Designing a nanobody against a DUF2853 family protein

The target is a DUF2853 family protein from Flavobacteriaceae.

Target sequence: MSKLDEKVGQYIEDVTKIVDKPDIDLLRKIAESMGPSIYNSDANTVASSDEEELKRVRKNFLVGKLGMEDSDKLNIAINAVIEKYGKSNRNKHRVVVYYLLTKYFNKEQVFK

Starting nanobody, numbered sequentially along the chain: EVQLVESGGGLVQAGGSLRLSCVASGITGPLYFMAWYRQPPGNERDWVATIFGDKTFYADSVKGRFTVSRDNAKNTLYLQMNSLEPEDTATYYCWDFRRRIWGQGTLVTVSS

This is the structural model for those sequences.
């Protein structure tokens, strides 16, 4: 079992609780695109109460990776995704947050 | 060459049971990361269940009724389907996440 597959299994566990029709292949592709950072416990989760973490999600992922126009409206999407991930999930995997944002904005093509 | 061949589909009355098989050939090692999908007539393929190592995951619509399992000695993935409903009518496909291959499909028709 590869290290990537081990992490993807953790992401599947969370995503299947959140959405009815998970796109597991997209989830894998997003995990692959993040490279070694998914194995670093300091970098592989999103603390939803940490404003600096949410700023990084907005700038590095939404603007930088998905090509979104930078605006305060992106914060609305980030907050919606955090809420959808759920209060019961204290260790929000960054890959799952990115997956939910990719679906929110219909940006799946970025990972083809 | 790796191939997946599904079998066990057929016509069944609502409330009935079927067990689907997916035989994998040309694979070395265990069937570690596999899924069942289904395609209802005229619709897109929907995720049904995933087996990942010792963990299993299910779509909400089948949870409690379907069980995915595998027999690595026979290189076979199973889907036990109980309490079948007309909405379960579909062509069922197995998917190998590691090798990214589909089976040919097996038709399940559930009559009321």
């Amino acid at each position: 079992m590869s290290k990537l597959d081990e992490k993807v299994g953790q992401y599947i566990e969370d995503v299947t609780k959140i959405v009815d029709k998970p796109d597991i292949d997209l989830l894998r592709k997003i995990a692959e695109s993040m490279g070694p950072s998914i194995y670093n416990s300091d970098a592989n989760t999103v603390a939803s109460s940490d404003e600096e973490e949410l700023k990084r999600v907005r700038k590095n992922f939404l603007v930088g990776k998905l090509g979104m126009e930078d605006s305060d409206k992106l914060n609305i999407a980030i907050n919606a995704v955090i809420e959808k991930y759920g209060k019961s999930n204290r260790n929000k995997h960054r890959v799952v947050v990115y997956y939910l944002l990719t679906k929110y904005f219909n940006k799946e093509q970025v990972f083809k | 060459e790796v191939q997946l061949v599904e079998s066990g589909g057929g016509l069944v009355q609502a409330g009935g049971s079927l067990r689907l098989s997916c035989v994998a050939s040309g694979i070395t090692g265990p069937l570690y990361f596999m899924a069942w999908y289904r395609q209802p007539p005229g619709n897109e393929r929907d995720w049904v269940a995933t087996i990942f190592g010792d963990k299993t995951f299910y779509a909400d619509s089948v949870k409690g009724r379907f069980t995915v399992s595998r027999d690595n000695a026979k290189n076979t993935l199973y889907l036990q389907m109980n309490s079948l409903e007309p909405e379960d009518t579909a062509t069922y496909y197995c998917w190998d996440f590691r090798r990214r291959i589909w089976g040919q499909g097996t038709l399940v028709t559930v009559s009321s």

All structures and binding changes here are computed predictions, not laboratory measurements.

Round 1. What does K55A/F97N do, removing a positive charge from the binder's CDR2 and an aromatic ring from its CDR3? Prediction: the pair is expected to reduce affinity. Neither the starting design nor this variant can be placed reliably on the target, so contacts cannot explain the difference. The starting design remains the running best.

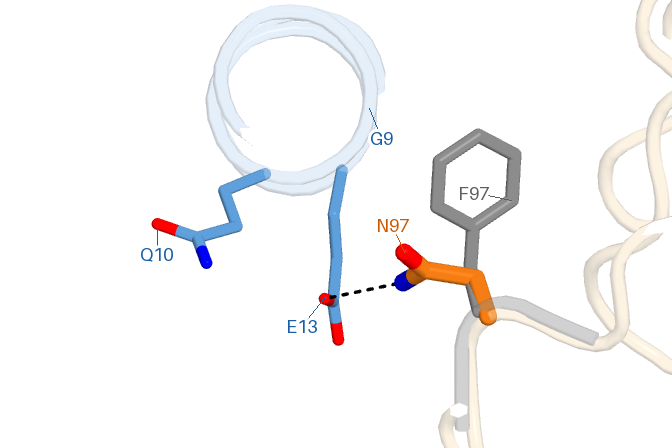
F97N near target G9, Q10 and E13, with the old binder laid onto the new pose; close-ups show old side chains in gray, new ones in orange and target residues in blue. Throughout, dashed lines are the polar contacts of just the one model drawn; the discussion ignores those that don't recur across predictions.

Round 2. How does F52L/F97Y fare, with leucine replacing a CDR2 ring and a hydroxyl added in CDR3? Prediction: it is expected to enhance affinity and becomes the running best. A defined binding mode emerges, with binder L52 against target D5 and binder Y97 against the hydrophobic target I24. The new side chains may fit this helical surface better, but neither can be credited separately.

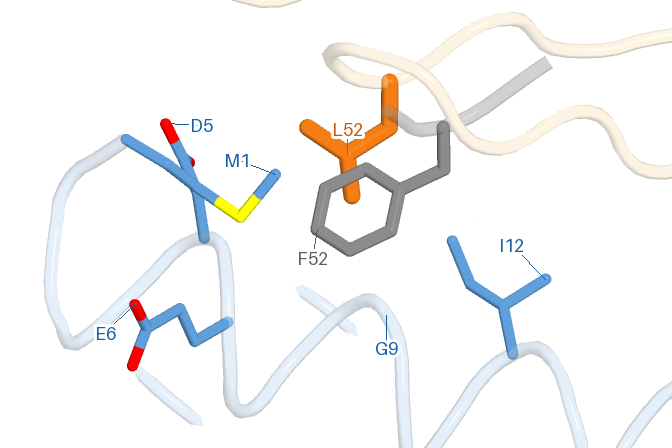
F52L beside target M1, D5, E6, G9 and I12.

Round 3. What happens when F57M puts a flexible hydrophobic chain in CDR2? Prediction: this is expected to reduce affinity sharply. Binder F57 lies across target G9, I12 and E13, whereas methionine leaves the complex poorly defined. Glycine exposes a flat patch on a helix, which probably suits a broad ring better than a narrow chain.

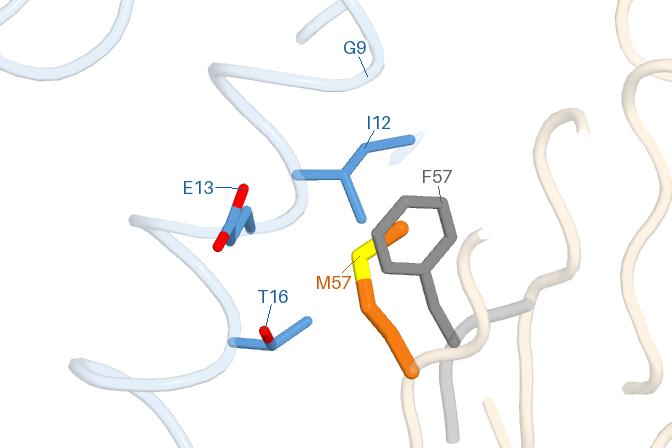
F57M with target G9, I12, E13 and T16.

Round 4. What follows from F33L/L52F, which removes a ring in CDR1 and restores one in CDR2? Prediction: a large reduction in affinity is expected. In the running best, F33 nestles against target V8, I12 and R28, and L52 meets target D5. The variant has no dependable placement, and either mutation could be responsible.

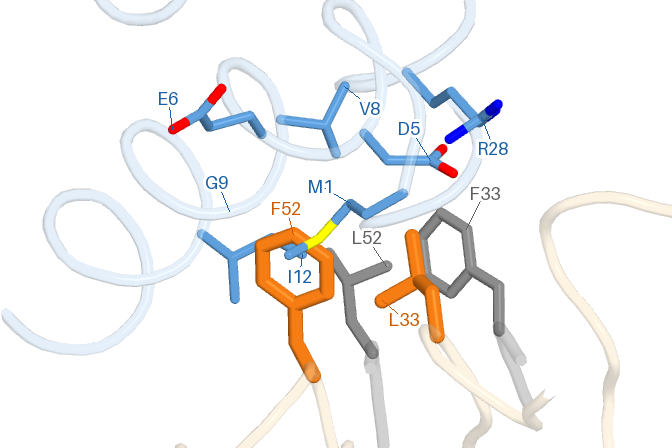
F33L/L52F among target D5, V8, I12 and R28.

Round 5. How does Y32M/F57I compare, making two CDR1 and CDR2 aromatics aliphatic? Prediction: it is expected to reduce affinity greatly. Binder Y32 rests on target M1 and D5, and binder F57 covers the patch around target G9. Without those rings the binding mode is uncertain, suggesting that hydrophobicity alone is insufficient at one or both sites.

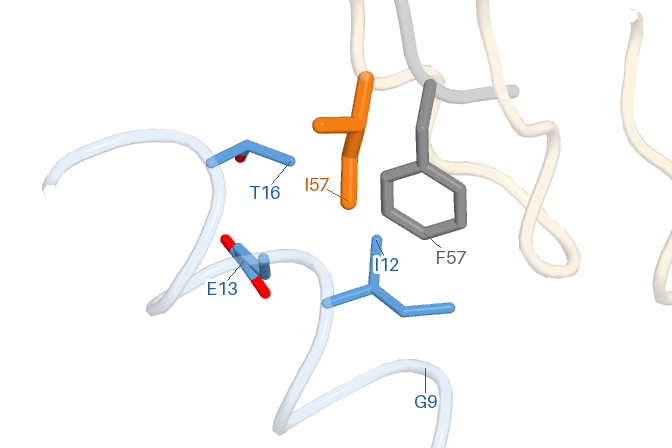
F57I next to target G9, I12, E13 and T16.

Round 6. What about F33H/Y97F, which makes a CDR1 ring more polar and a CDR3 ring less so? Prediction: affinity is expected to be much reduced. The contacts of binder F33 with target V8, I12 and R28, and of binder Y97 with target I24, give way to an unresolved interface. Histidine may suit those largely hydrophobic neighbours poorly, though the missing hydroxyl could also matter.

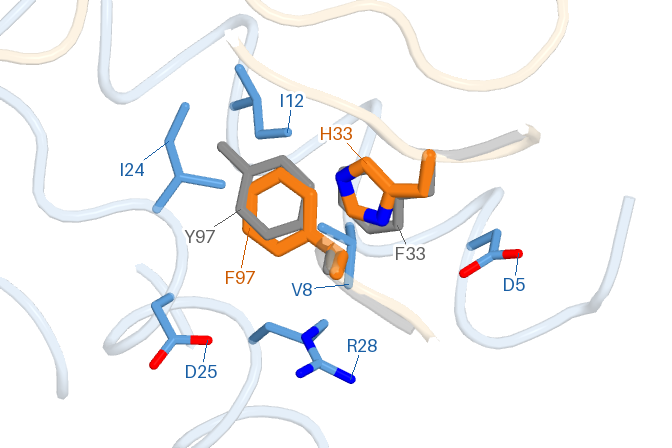
F33H/Y97F laid onto the earlier pose, with target V8, I12, I24 and R28.

Round 7. Where does Y32K/F57N lead, with a positive charge in CDR1 and a small amide in CDR2? Prediction: together they are expected to reduce affinity steeply. No reliable complex emerges. Lysine could in principle pair with target D5, which binder Y32 touches, but asparagine probably cannot replace a ring over target G9 and I12. Their separate effects are unknown.

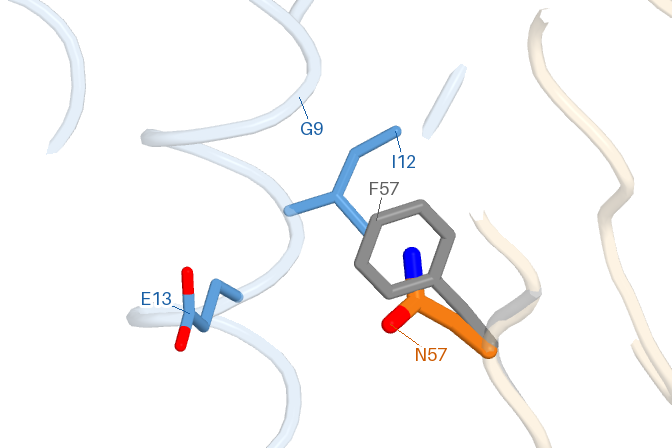
F57N laid onto the earlier pose beside target G9, I12 and E13.

Round 8. What does trimming the CDR2 side chain to a methyl group with F57A do? Prediction: it is expected to reduce affinity severely. The binder loses its defined position, plausibly because alanine cannot span target G9, I12 and E13. As in round 3, a single mutation points to the ring's importance.

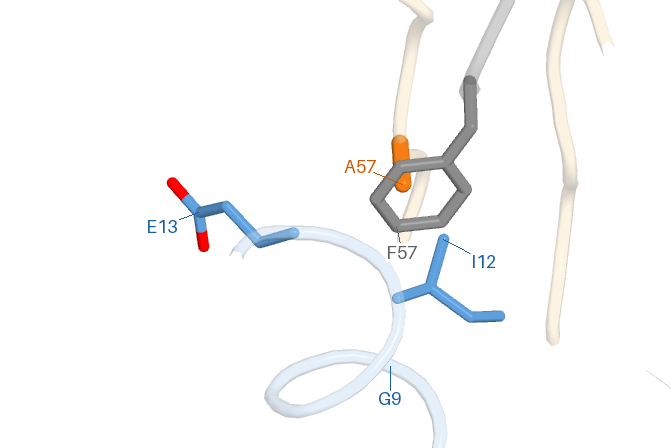
F57A facing target G9, I12 and E13.

Round 9. What if Y32R/R100Y trades tyrosine and arginine between CDR1 and CDR3? Prediction: the exchange is expected to reduce affinity markedly. Beforehand, binder Y32 touches target M1 and D5, while binder R100 forms a salt bridge with target D25 despite the positive target K29 nearby. Afterwards, the placement is unreliable. Losing that bridge is one possible cause.

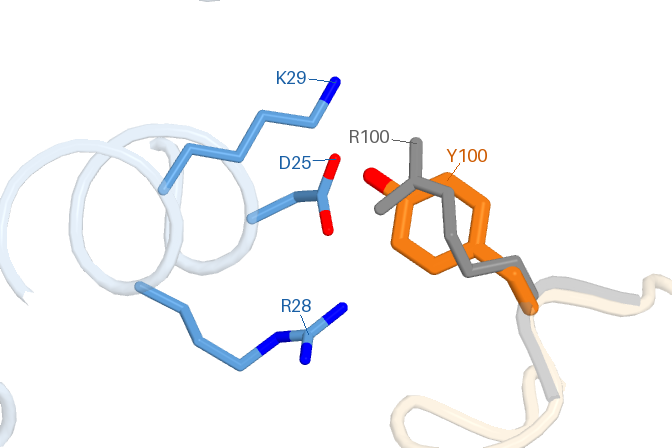
R100Y laid onto the earlier pose near target D25, R28 and K29.

Round 10. How does the CDR1 mutation F33L behave alone? Prediction: a steep reduction in affinity is expected. The interface becomes ill-defined even with binder L52 retained. Leucine is hydrophobic too, but it presumably lacks the reach and flat face that phenylalanine offers to target V8, I12 and R28.

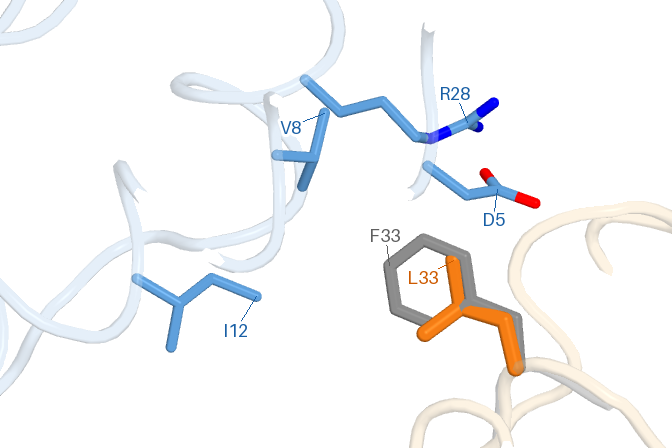
F33L laid onto the earlier pose among target D5, V8, I12 and R28.

Round 11. What comes of placing two amides in CDR2 with L52Q/G53N? Prediction: they are expected to reduce affinity greatly. Binder L52 leans on target D5, and binder G53 only grazes target M1; the variant has no clear binding mode. Glutamine may pack less well, or asparagine may crowd or strain the loop.

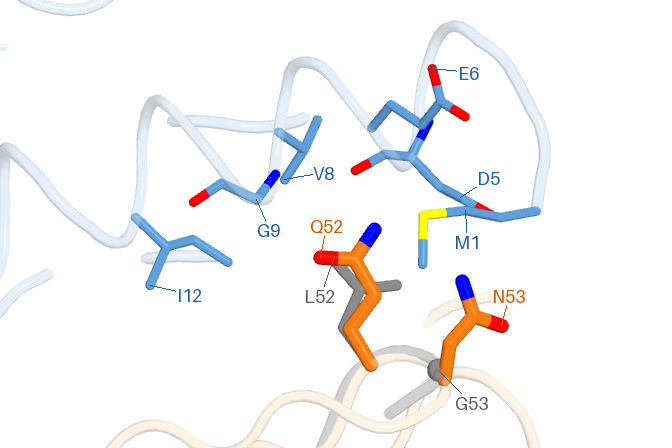
L52Q/G53N laid onto the earlier pose by target M1, D5 and V8.

Round 12. What is the effect of an acid in CDR3, through Y97D? Prediction: it is expected to reduce affinity sharply. The ring that meets target I24 is gone, and the complex becomes uncertain. A short carboxylate is probably a poor partner for isoleucine and may also repel target D25.

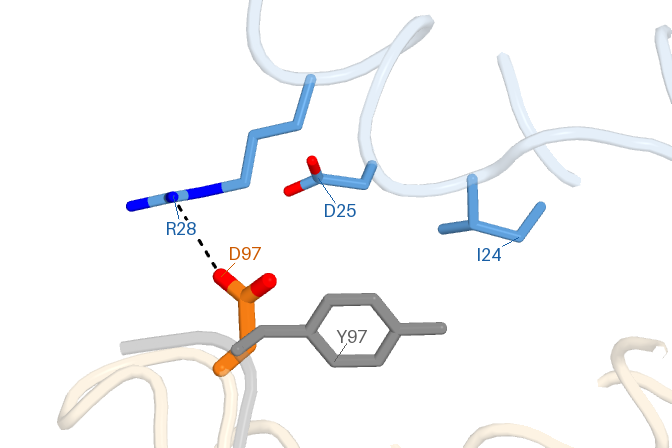
Y97D alongside target I24, D25 and R28.

Round 13. How does F57W/R98D fare, enlarging the CDR2 ring and reversing a CDR3 charge? Prediction: it is expected to enhance affinity greatly and becomes the running best. Binder W57 still covers target G9, I12 and E13, and now reaches target T16 and hydrogen-bonds to E13. Binder R98 has no consistent partner, whereas D98 forms a salt bridge with target R28. Both the larger ring, with its NH donor, and the complementary charge may contribute.

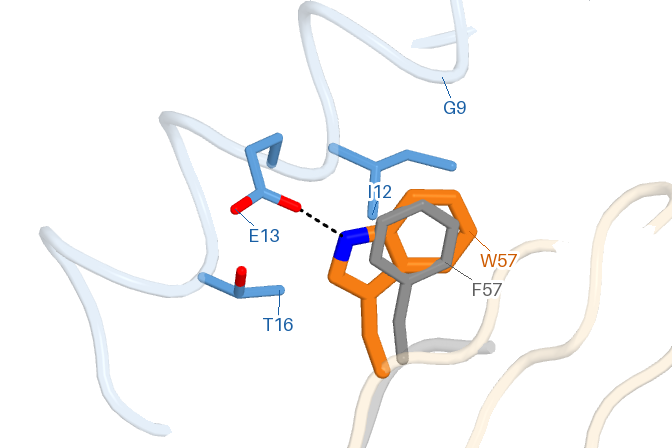
F57W with target G9, I12, E13 and T16.

Round 14. What happens with Y97E/R100W, bringing an acid and a bulky ring into CDR3? Prediction: affinity is expected to be heavily reduced. The tyrosine on target I24 and the arginine paired with target D25 both disappear, and no trustworthy placement remains. Either loss could matter, as could glutamate's charge near D25.

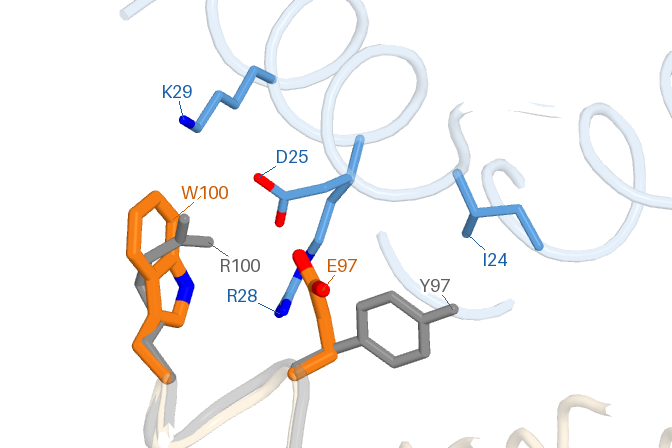
Y97E/R100W laid onto the earlier pose with target I24, D25, R28 and K29.

Round 15. What does Y32R do by itself in CDR1? Prediction: it is expected to enhance affinity, giving a new running best. Packing against target M1 and D5 is exchanged for a salt bridge with D5. This apparently outweighs both the like charge of nearby target R28 and the lost contact between binder W57 and target T16. Suspicion for round 9 therefore falls on R100Y, although the rest of the binder has since changed.

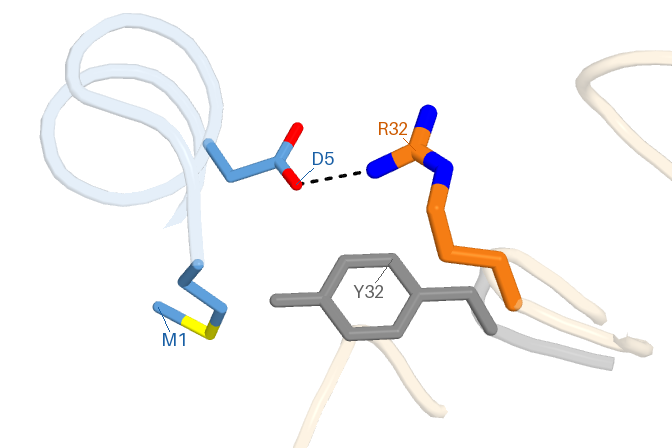
Y32R beside target M1 and D5.

Round 16. How does CDR3 respond to the neutral replacements Y97Q/R100F? Prediction: they are expected to reduce affinity severely. In the running best, Y97 touches target I24 and D25 and makes a backbone hydrogen bond with target R28, while binder R100 pairs with D25. The variant's interface is unresolved even without an added acid, suggesting that lost packing, lost charge pairing or both are enough.

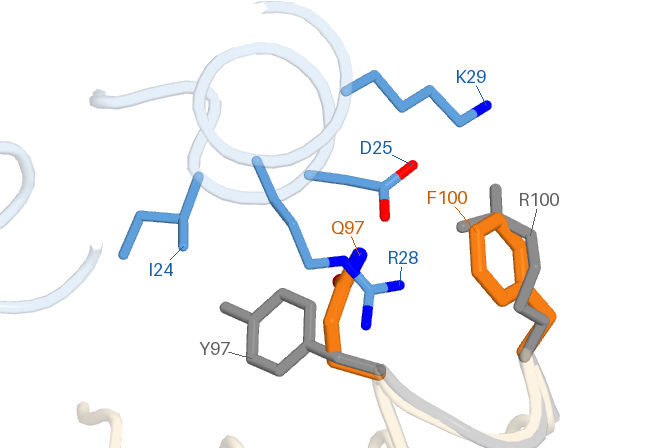
Y97Q/R100F laid onto the earlier pose near target I24, D25, R28 and K29.

Round 17. What if R32F returns an aromatic ring to CDR1? Prediction: reduced affinity is expected. Binder F32 sits against target M1 and D5, binder W57 regains target T16, and binder W95 gains packing and a hydrogen bond with target D25. These additions seemingly fail to repay the lost salt bridge to D5, so the running best keeps R32.

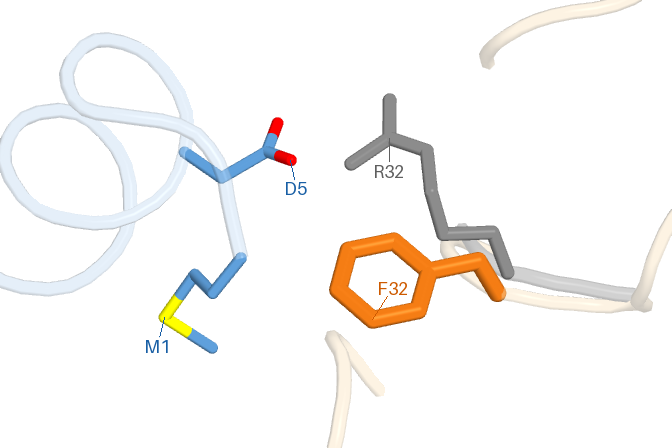
R32F next to target M1 and D5.

Round 18. What results from Y97V/R100K, with a smaller hydrophobic residue and a different positive one in CDR3? Prediction: the pair is expected to reduce affinity greatly. Binder V97 keeps the backbone hydrogen bond with target R28 but not the packing on target I24 and D25. Binder K100 misses the D25 salt bridge yet stays near the positive target K29. Binder W47 and T50 also lose target I24, so side-chain shape appears to matter beyond the mutated loop.

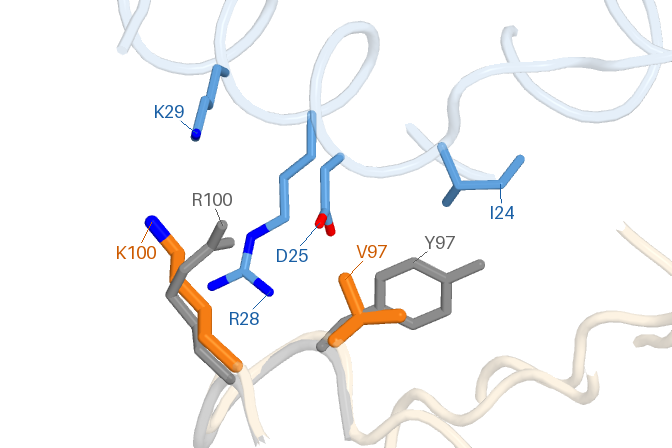
Y97V/R100K with target I24, D25, R28 and K29.

The overall best is the round 15 design, carrying Y32R/F52L/F57W/F97Y/R98D. These mutations are expected to enhance affinity greatly over the start, and the interface is modelled with confidence.

Final sequence: EVQLVESGGGLVQAGGSLRLSCVASGITGPLRFMAWYRQPPGNERDWVATILGDKTWYADSVKGRFTVSRDNAKNTLYLQMNSLEPEDTATYYCWDYDRRIWGQGTLVTVSS

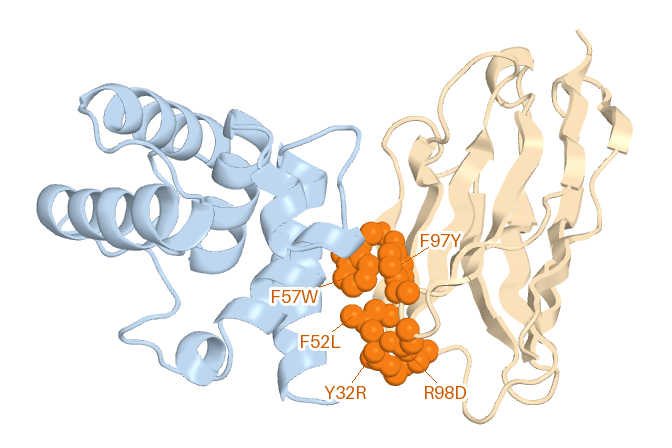
The whole final complex, with the target pale blue, the binder pale orange and side chains that differ from the start as orange spheres.

The predictions favor a binder that lays broad rings on the target's helices. Binder F33 covers target V8, I12, I24 and R28; binder W57 covers target G9, I12 and E13; and binder Y97 meets target I24 and D25. Around them, binder L52 contacts target D5 and V8, binder T50 touches target I24, and the binder's framework W47 rests on target T16, P22 and I24.

They also favor complementary charges around this packing: binder R32 with target D5, binder D98 with target R28, binder R100 with target D25, and the binder's framework D46 with target K21. Of these, only the preference for arginine at 32 is isolated by single mutations.

The predictions argue against smaller, nonaromatic side chains at binder positions 33 and 57, an acid at 97, and giving up the salt bridge at 32 for extra packing. Amides at 52 and 53 and replacements for R100, even lysine, also look best avoided, although that evidence comes only from paired mutations.